Client: The target is a hemerythrin-like domain-containing protein from Agaricomycotina: MSSGRLFSQDERRWNRLSTTMAHFHEWFKREFNVVYELADGSFNRRGMSLSNYLQEAKSLCTHLNFHHSLEERHIFPVLAERMPEFSEQAEDGRHIRSHKAIHKGLDDLERLIKKWSDDPSSYSPTEMRACLDSFRDVLFKHLDEEVDDLKGENMKKYWSLEEVDRIPM

The starting design is a 71-residue minibinder: MTQKEFEELAKEAEDVLQSLEEEAEKKGSLQLYIDAGLLNWFIIIFKSDPDWAADLLREMVKHFKKVLARQ

Folding the sequences together gives this model.
């Protein structure tokens, strides 16, 4: 079932960033959860080789890196003009701090993917799960907090509706 | 980047986008629709900020070609 809530035209405009981000963020959560759940080797029961499984894990890294790079270049600087939580300075901007922690985990994951692609017999469910656990909570919390900060009720505190319409998303 | 490089990358990315959309429709795949959405968003940004986005878009194109090859 969809959310069941219908927005008026103005409410859709106020919530545009939030709903767009929620769409991508729910997808990233699903990708993460698939990689996480299959880490114990159960990908084989799904008919996946280790190579296929590692390709899925790499896709997760790629999608998150692309999305965060776009946000940091084109979205956060605009929002940061008025909204402190999107500040590019780590001491003020909680979302840039979250991105840094998540990217550390993604870098670690990419190193493991490379290791196991080069030497499949070294695959370790314990190492994979530990790596994913190292950034799982930060990732999921960040994905939810960003959407919450972009909800229309919050955007109204900082922007006019016409200004929200012009934010590039 | 040169105008020629811009036009070639834009066309290549748009071709991959079309292929993702067609495969998503064929299979009824929510995953592929979401993949197409991400690529489309980045193509839009590339057209306004090509020098920054070009290398990342090339990586995305390469990535989604592999996704399509696995379908």
């Amino acid at each position: 079932m969809s959310s069941g809530r219908l927005f008026s035209q103005d409410e859709r405009r106020w919530n545009r960033l939030s709903t767009t981000m929620a769409h991508f963020h729910e997808w990233f959560k699903r990708e993460f959860n698939v990689v996480y759940e299959l880490a114990d080797g159960s990908f084989n029961r799904r008919g996946m080789s280790l190579s296929n499984y590692l390709q899925e894990a790499k896709s997760l890294c790629t999608h998150l890196n692309f999305h965060h790079s776009l946000e940091e270049r084109h979205i956060f600087p605009v929002l940061a003009e008025r909204m402190p939580e999107f500040s590019e300075q780590a001491e003020d901007g909680r979302h840039i701090r979250s991105h840094k922690a998540i990217h550390k985990g993604l870098d670690d994951l990419e190193r493991l993917i490379k290791k196991w692609s080069d030497d499949p017999s070294s695959y370790s469910p314990t190492e994979m799960r530990a790596c994913l656990d190292s950034f799982r909570d930060v990732l999921f919390k960040h994905l939810d907090e960003e959407v919450d900060d972009l909800k229309g009720e919050n955007m109204k505190k900082y922007w006019s509706l016409e200004e929200v319409d012009r934010i590039p998303m | 980047m040169t105008q020629k490089e811009f036009e070639e990358l834009a066309k290549e990315a748009e071709d991959v986008l079309q292929s993702l959309e067609e495969e998503a429709e064929k299979k009824g795949s929510l995953q592929l629709y979401i993949d197409a959405g991400l690529l489309n968003w980045f193509i839009i940004i590339f057209k306004s900020d090509p020098d920054w986005a070009a290398d990342l878009l090339r990586e995305m194109v390469k990535h989604f070609k592999k996704v399509l090859a696995r379908q």

How does it sit?

Consultant: Every structure and binding outcome here is computed, not measured. The binder's second helix lays Ile34, Leu38, Trp41, Phe42 and Ile45 along a largely helical target surface that includes Phe24, Trp27, His63, Leu70 and His74. Its third helix covers target Phe66 and reaches target Arg73.

Client: How does the first trial, M60H, fare?

Consultant: Binder Met60, in the third helix, rests on target Phe66. The variant is predicted to bind worse and has no reliable pose. Histidine may be too polar and rigid to replace methionine against that ring.

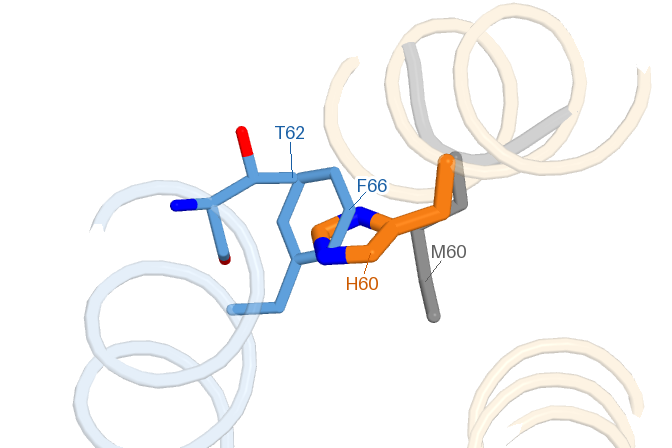
M60H overlaid on the parent pose near target Thr62 and Phe66, with the old side chain gray, the new one orange and target residues blue. Here and below, any dashes link polar atoms that lie close in one sampled model; the description keeps to bonds found in a majority of the models.

Client: What about L38V with I45W?

Consultant: Binder Leu38 touches target His63, while binder Ile45 meets target Leu70 and His74. The pair underperforms in silico. No dependable pose emerges, so lost reach at 38 and crowding at 45 are only possibilities.

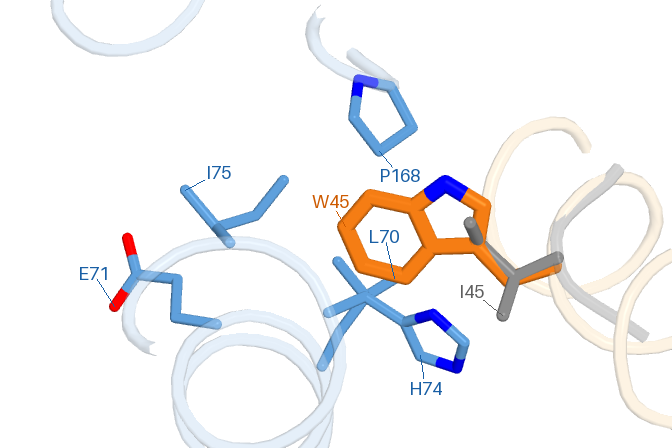
I45W overlaid on the parent pose near target Leu70, His74 and Ile75.

Client: And L38F with M60W?

Consultant: These replace the leucine on target His63 and the methionine on target Phe66. Predicted binding is worse, so the start remains the parent sequence. The placement is uncertain, but either larger ring could be hard to accommodate.

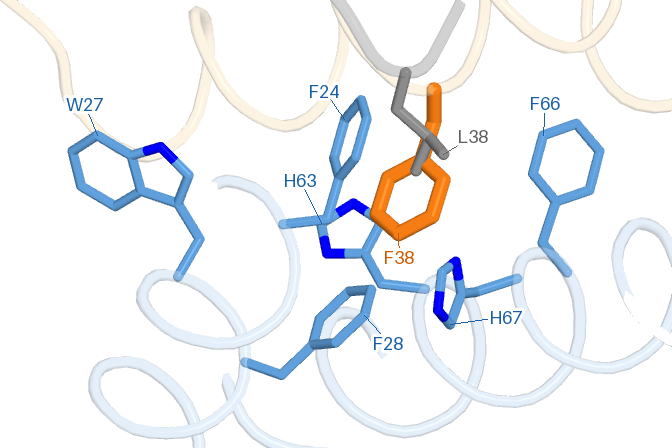
L38F among target Phe24, Trp27, His63 and Phe66.

Client: What does W52I do?

Consultant: Binder Trp52, in the third helix, lies against target Ser69, Arg73 and His74. This variant is predicted to bind far better and becomes the parent sequence. Ile52 keeps only target His74, and the pose shifts. Binder Leu30 gains target Arg30, binder Gln31 trades target Trp27 for Glu56, and binder Asp49 loses its salt bridge to target Arg73. The bulky tryptophan may have prevented a better overall seating.

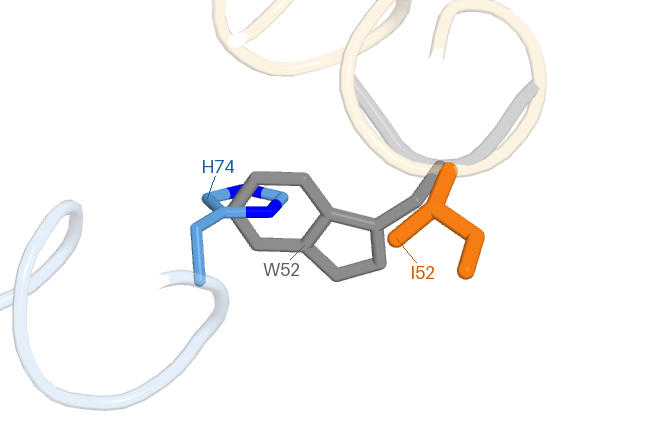
W52I beside target His74, with the old binder overlaid on the new pose.

Client: How about L30Y with F42W?

Consultant: Binder Leu30 now contacts target Trp27, Arg30 and Glu31, and binder Phe42 contacts target Leu70 and His74. The combination greatly underperforms in silico, with no trustworthy pose. Added bulk at either site might lift the second helix away.

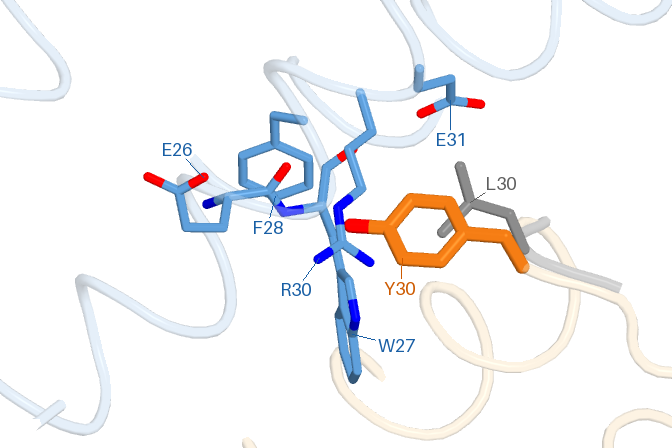
L30Y overlaid on the parent pose near target Trp27, Arg30 and Glu31.

Client: What happens with W41F?

Consultant: Binder Trp41 nestles among target Met21, Phe24, His67, Leu70, Ile75 and Met169. The mutant is predicted to bind far worse. Phenylalanine misses target Met21 and His67, and binder Ser48 loses target Pro168. This mostly hydrophobic pocket seems to need the larger double ring.

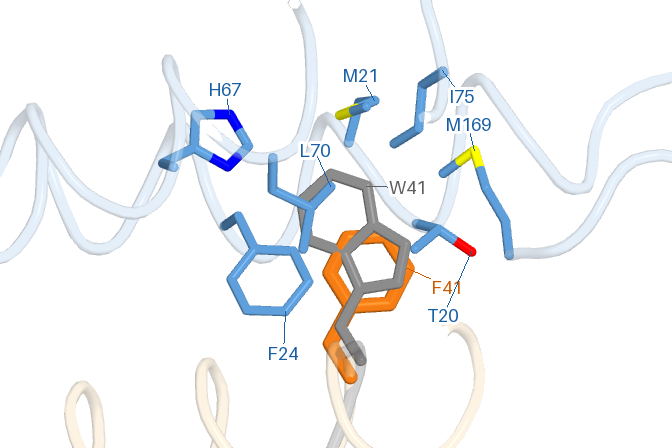
W41F among target Met21, Phe24, His67, Leu70 and Met169.

Client: And W41I with L56Q?

Consultant: Besides that tryptophan, this changes binder Leu56, which sits on target Phe66 and Ser69 from the third helix. It underperforms heavily in silico and cannot be placed with confidence. Both mutations remove nonpolar surface, a plausible cause, though their shares cannot be separated.

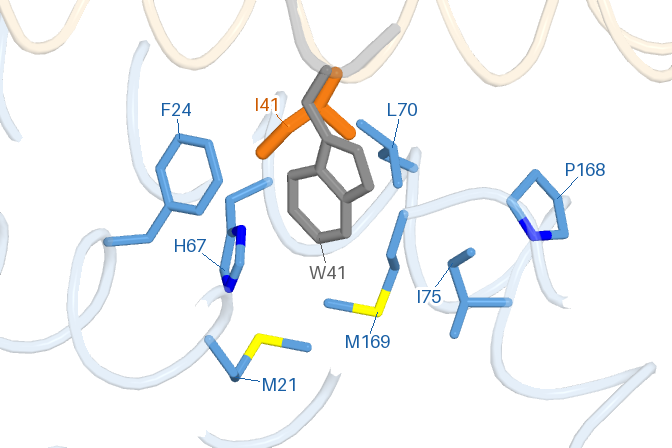
W41I overlaid on the parent pose near target Phe24, His67 and Leu70.

Client: What about Y33A with S48A?

Consultant: In the second helix, Tyr33 only grazes target Trp27, and Ser48 rests against target Pro168. Predicted binding is about the same, so the parent sequence stays. Both alanines make marginal contact with those partners, suggesting that neither original side chain contributes much.

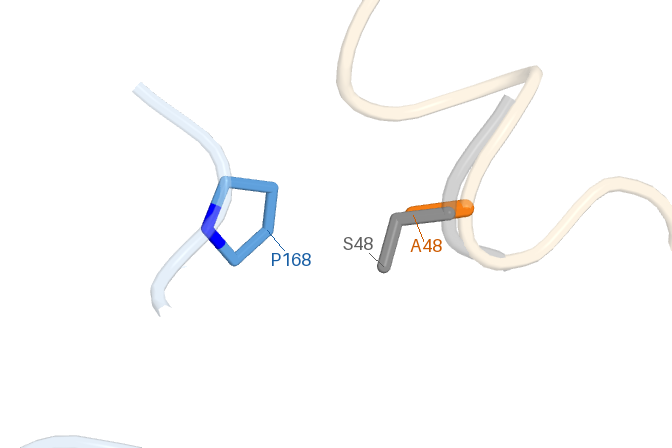
S48A beside target Pro168.

Client: How does I45G with I52E compare?

Consultant: Binder Ile45 contacts target Leu70, His74, Ile75 and Pro168, and binder Ile52 touches target His74. The variant is predicted to bind much worse. In a different pose, Gly45 merely brushes target Phe66 and Leu70, and Glu52 has no stable partner. Glycine probably empties a hydrophobic contact and loosens the helix, though the new charge may also matter.

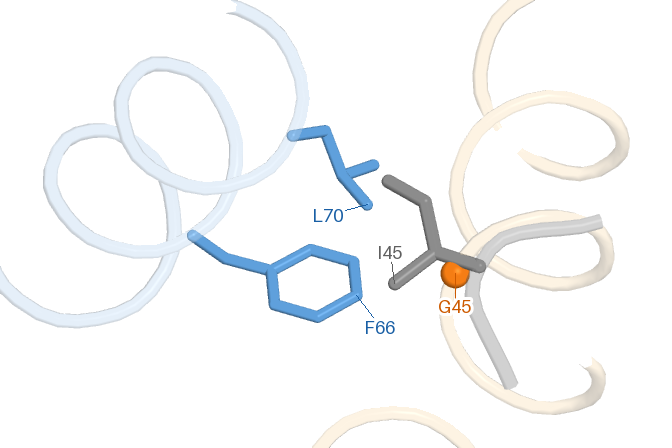
I45G near target Phe66 and Leu70, with the old binder overlaid on the new pose.

Client: And Q31Y with I34Y?

Consultant: Binder Gln31 hydrogen-bonds to target Glu56 and Ser59 and touches target His63. Binder Ile34 lies against target Trp27, Glu31 and His63. This trial underperforms by a wide margin in silico, yielding no convincing pose. Two tyrosines a helical turn apart may overfill the space.

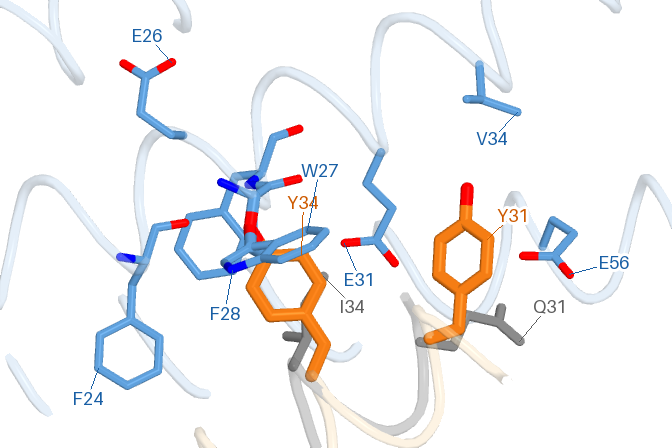
Q31Y and I34Y near target Trp27, Phe28, Glu31 and Glu56.

Client: What about I34Q with W41F?

Consultant: These alter the isoleucine on target Trp27 and the tryptophan in the pocket by target Phe24. Binding is predicted to be far worse, and the pose is unresolved. W41F alone already carries a large penalty, so this says little about glutamine at 34.

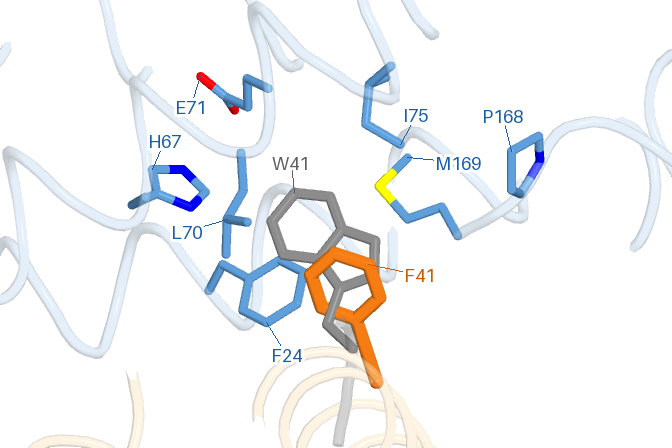
W41F near target Phe24, His67, Leu70 and Ile75.

Client: What comes of Q31S with Y33S?

Consultant: Binder Gln31 has those hydrogen bonds to target Glu56 and Ser59, while binder Tyr33 skims target Trp27. The pair outperforms the parent sequence in silico and is carried forward. Both serines touch the target only lightly, so the contacts do not explain the gain. The glutamine's hydrogen bonds appear dispensable.

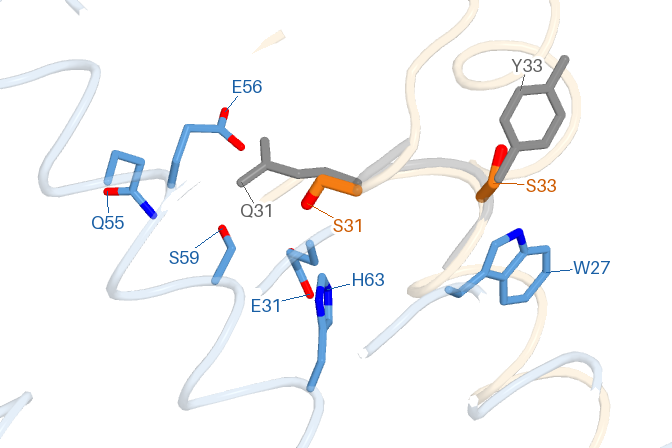
Q31S and Y33S near target Trp27, Glu56 and Ser59.

Client: And H63F?

Consultant: The binder's own His63, in the third helix, sits on target Thr62 and Phe66. The mutant is predicted to bind far worse. Phenylalanine instead meets target Leu70, His74, Ile75 and Pro168, while binder Phe42, Ile45 and Leu56 lose contacts. The greasier ring may favor a competing arrangement on the patch that the second helix normally covers.

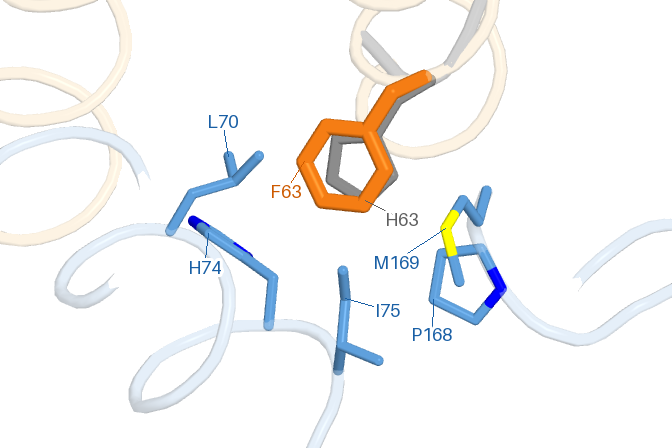
H63F near target Leu70, His74, Ile75 and Pro168, with the old binder overlaid on the new pose.

Client: How does I34M do?

Consultant: Binder Ile34 is still against target Trp27, Glu31 and His63. The mutation strongly underperforms in silico. Methionine keeps those partners and adds target Phe28; binder Leu56 gains target Leu70, and binder Leu30 loses target Glu31. The contacts hardly explain the drop, but a compact, branched side chain may fit better than a long, flexible one.

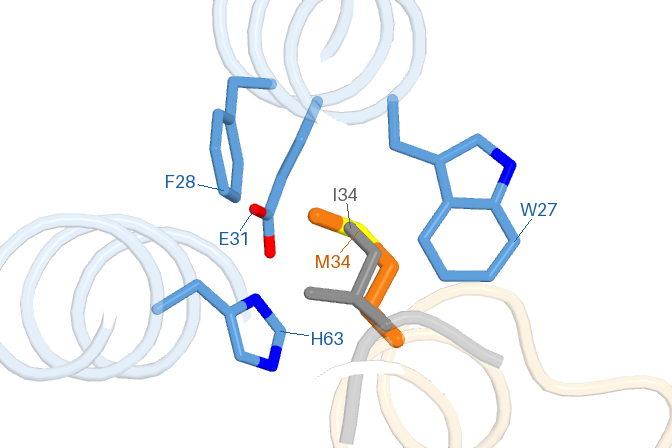
I34M among target Trp27, Phe28, Glu31 and His63.

Client: What about E59I with R70V?

Consultant: In the third helix, Glu59 leans on target Phe66 and Arg70 scarcely reaches target Gln55. Performance in silico is essentially unchanged, and neither mutation is kept. Ile59 only brushes target Phe66, Val70 has no consistent contact, and binder Trp41 gains a hydrogen bond to the target's Pro168 backbone. Both mutated positions look peripheral.

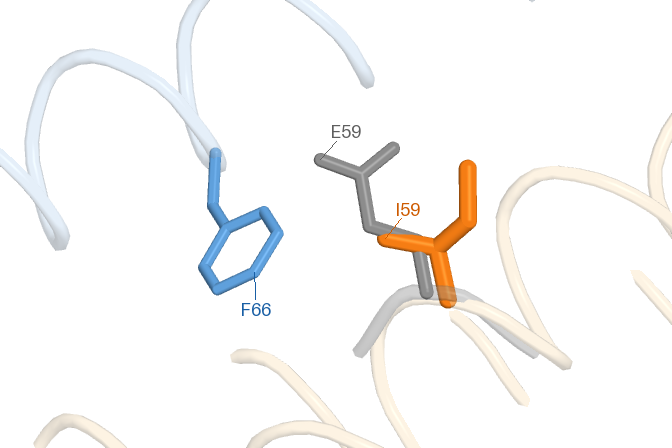
E59I beside target Phe66.

Client: And F42A with I52G?

Consultant: Binder Phe42 lies on target Leu70 and His74, and binder Ile52 now hardly touches that histidine. The variant is predicted to bind better and becomes the parent sequence. Both new residues make little contact, but binder Leu56 gains target Leu70. Binder Trp41 exchanges target Met21 for Glu71 and hydrogen-bonds to the target's Pro168 backbone. Less bulk may let neighbors settle, though neither mutation can be credited alone.

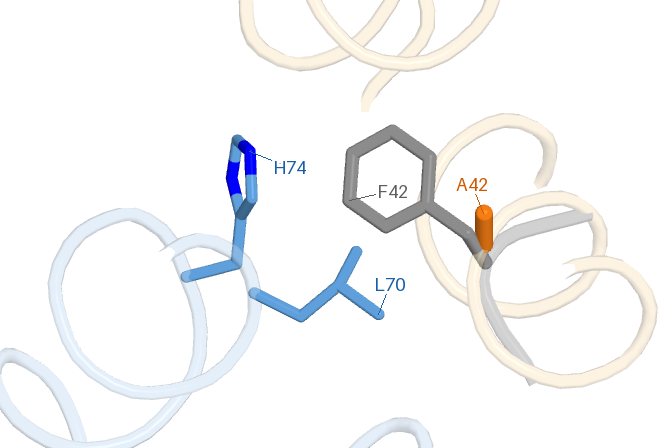
F42A beside target Leu70 and His74.

Client: What does L38F do by itself?

Consultant: Binder Leu38 now sits among target Phe24, His63 and His67. The mutant is predicted to bind far worse. The ring adds target Phe28 and Phe66, but binder Ile45 loses target Leu70, Ile75 and Pro168. It may act as a wedge, prying away the helix two turns along.

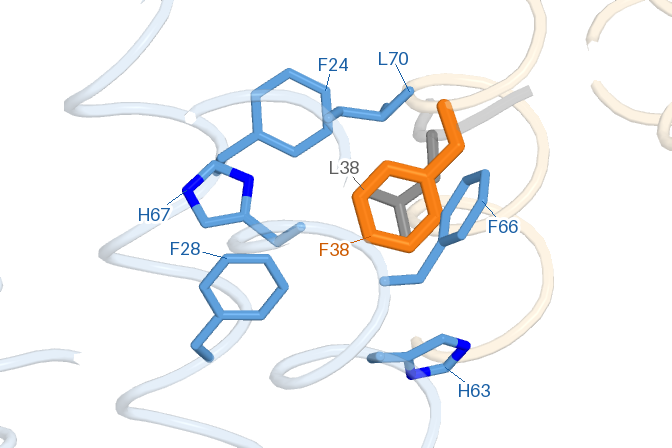
L38F among target Phe24, Phe28, His63, Phe66 and His67.

Client: Which design is best overall?

Consultant: The one carrying Q31S, Y33S, F42A and W52G, the last by way of isoleucine. It has a confidently modelled interface and is predicted to bind far better than the start: MTQKEFEELAKEAEDVLQSLEEEAEKKGSLSLSIDAGLLNWAIIIFKSDPDGAADLLREMVKHFKKVLARQ

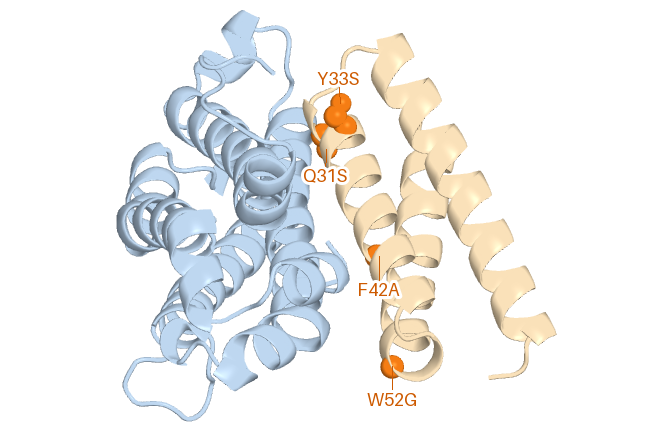
The final complex, with the target pale blue, the binder pale orange and side chains that differ from the start as orange spheres.

Client: So what does this target want from a binder?

Consultant: The predictions favor a closely fitted hydrophobic stripe on the binder's second helix. Tryptophan at 41 fills the pocket by target Phe24, His67 and Met169, flanked by branched aliphatic residues: binder Leu30, Ile34, Leu38 and Ile45. Binder Asp35 adds a hydrogen bond to target His63. From the third helix, binder Leu56, Met60 and the more polar His63 cover target Phe66. The evidence for positions 30, 45 and 56 comes only from paired mutations.

Around that core, the predictions favor small residues at binder positions 31, 33, 42 and 52, also judged in pairs. They argue against tryptophan at 52, shrinking Trp41, methionine at 34, histidine at 60, and phenylalanine at 38 or 63, even where the new side chain touches more of the target.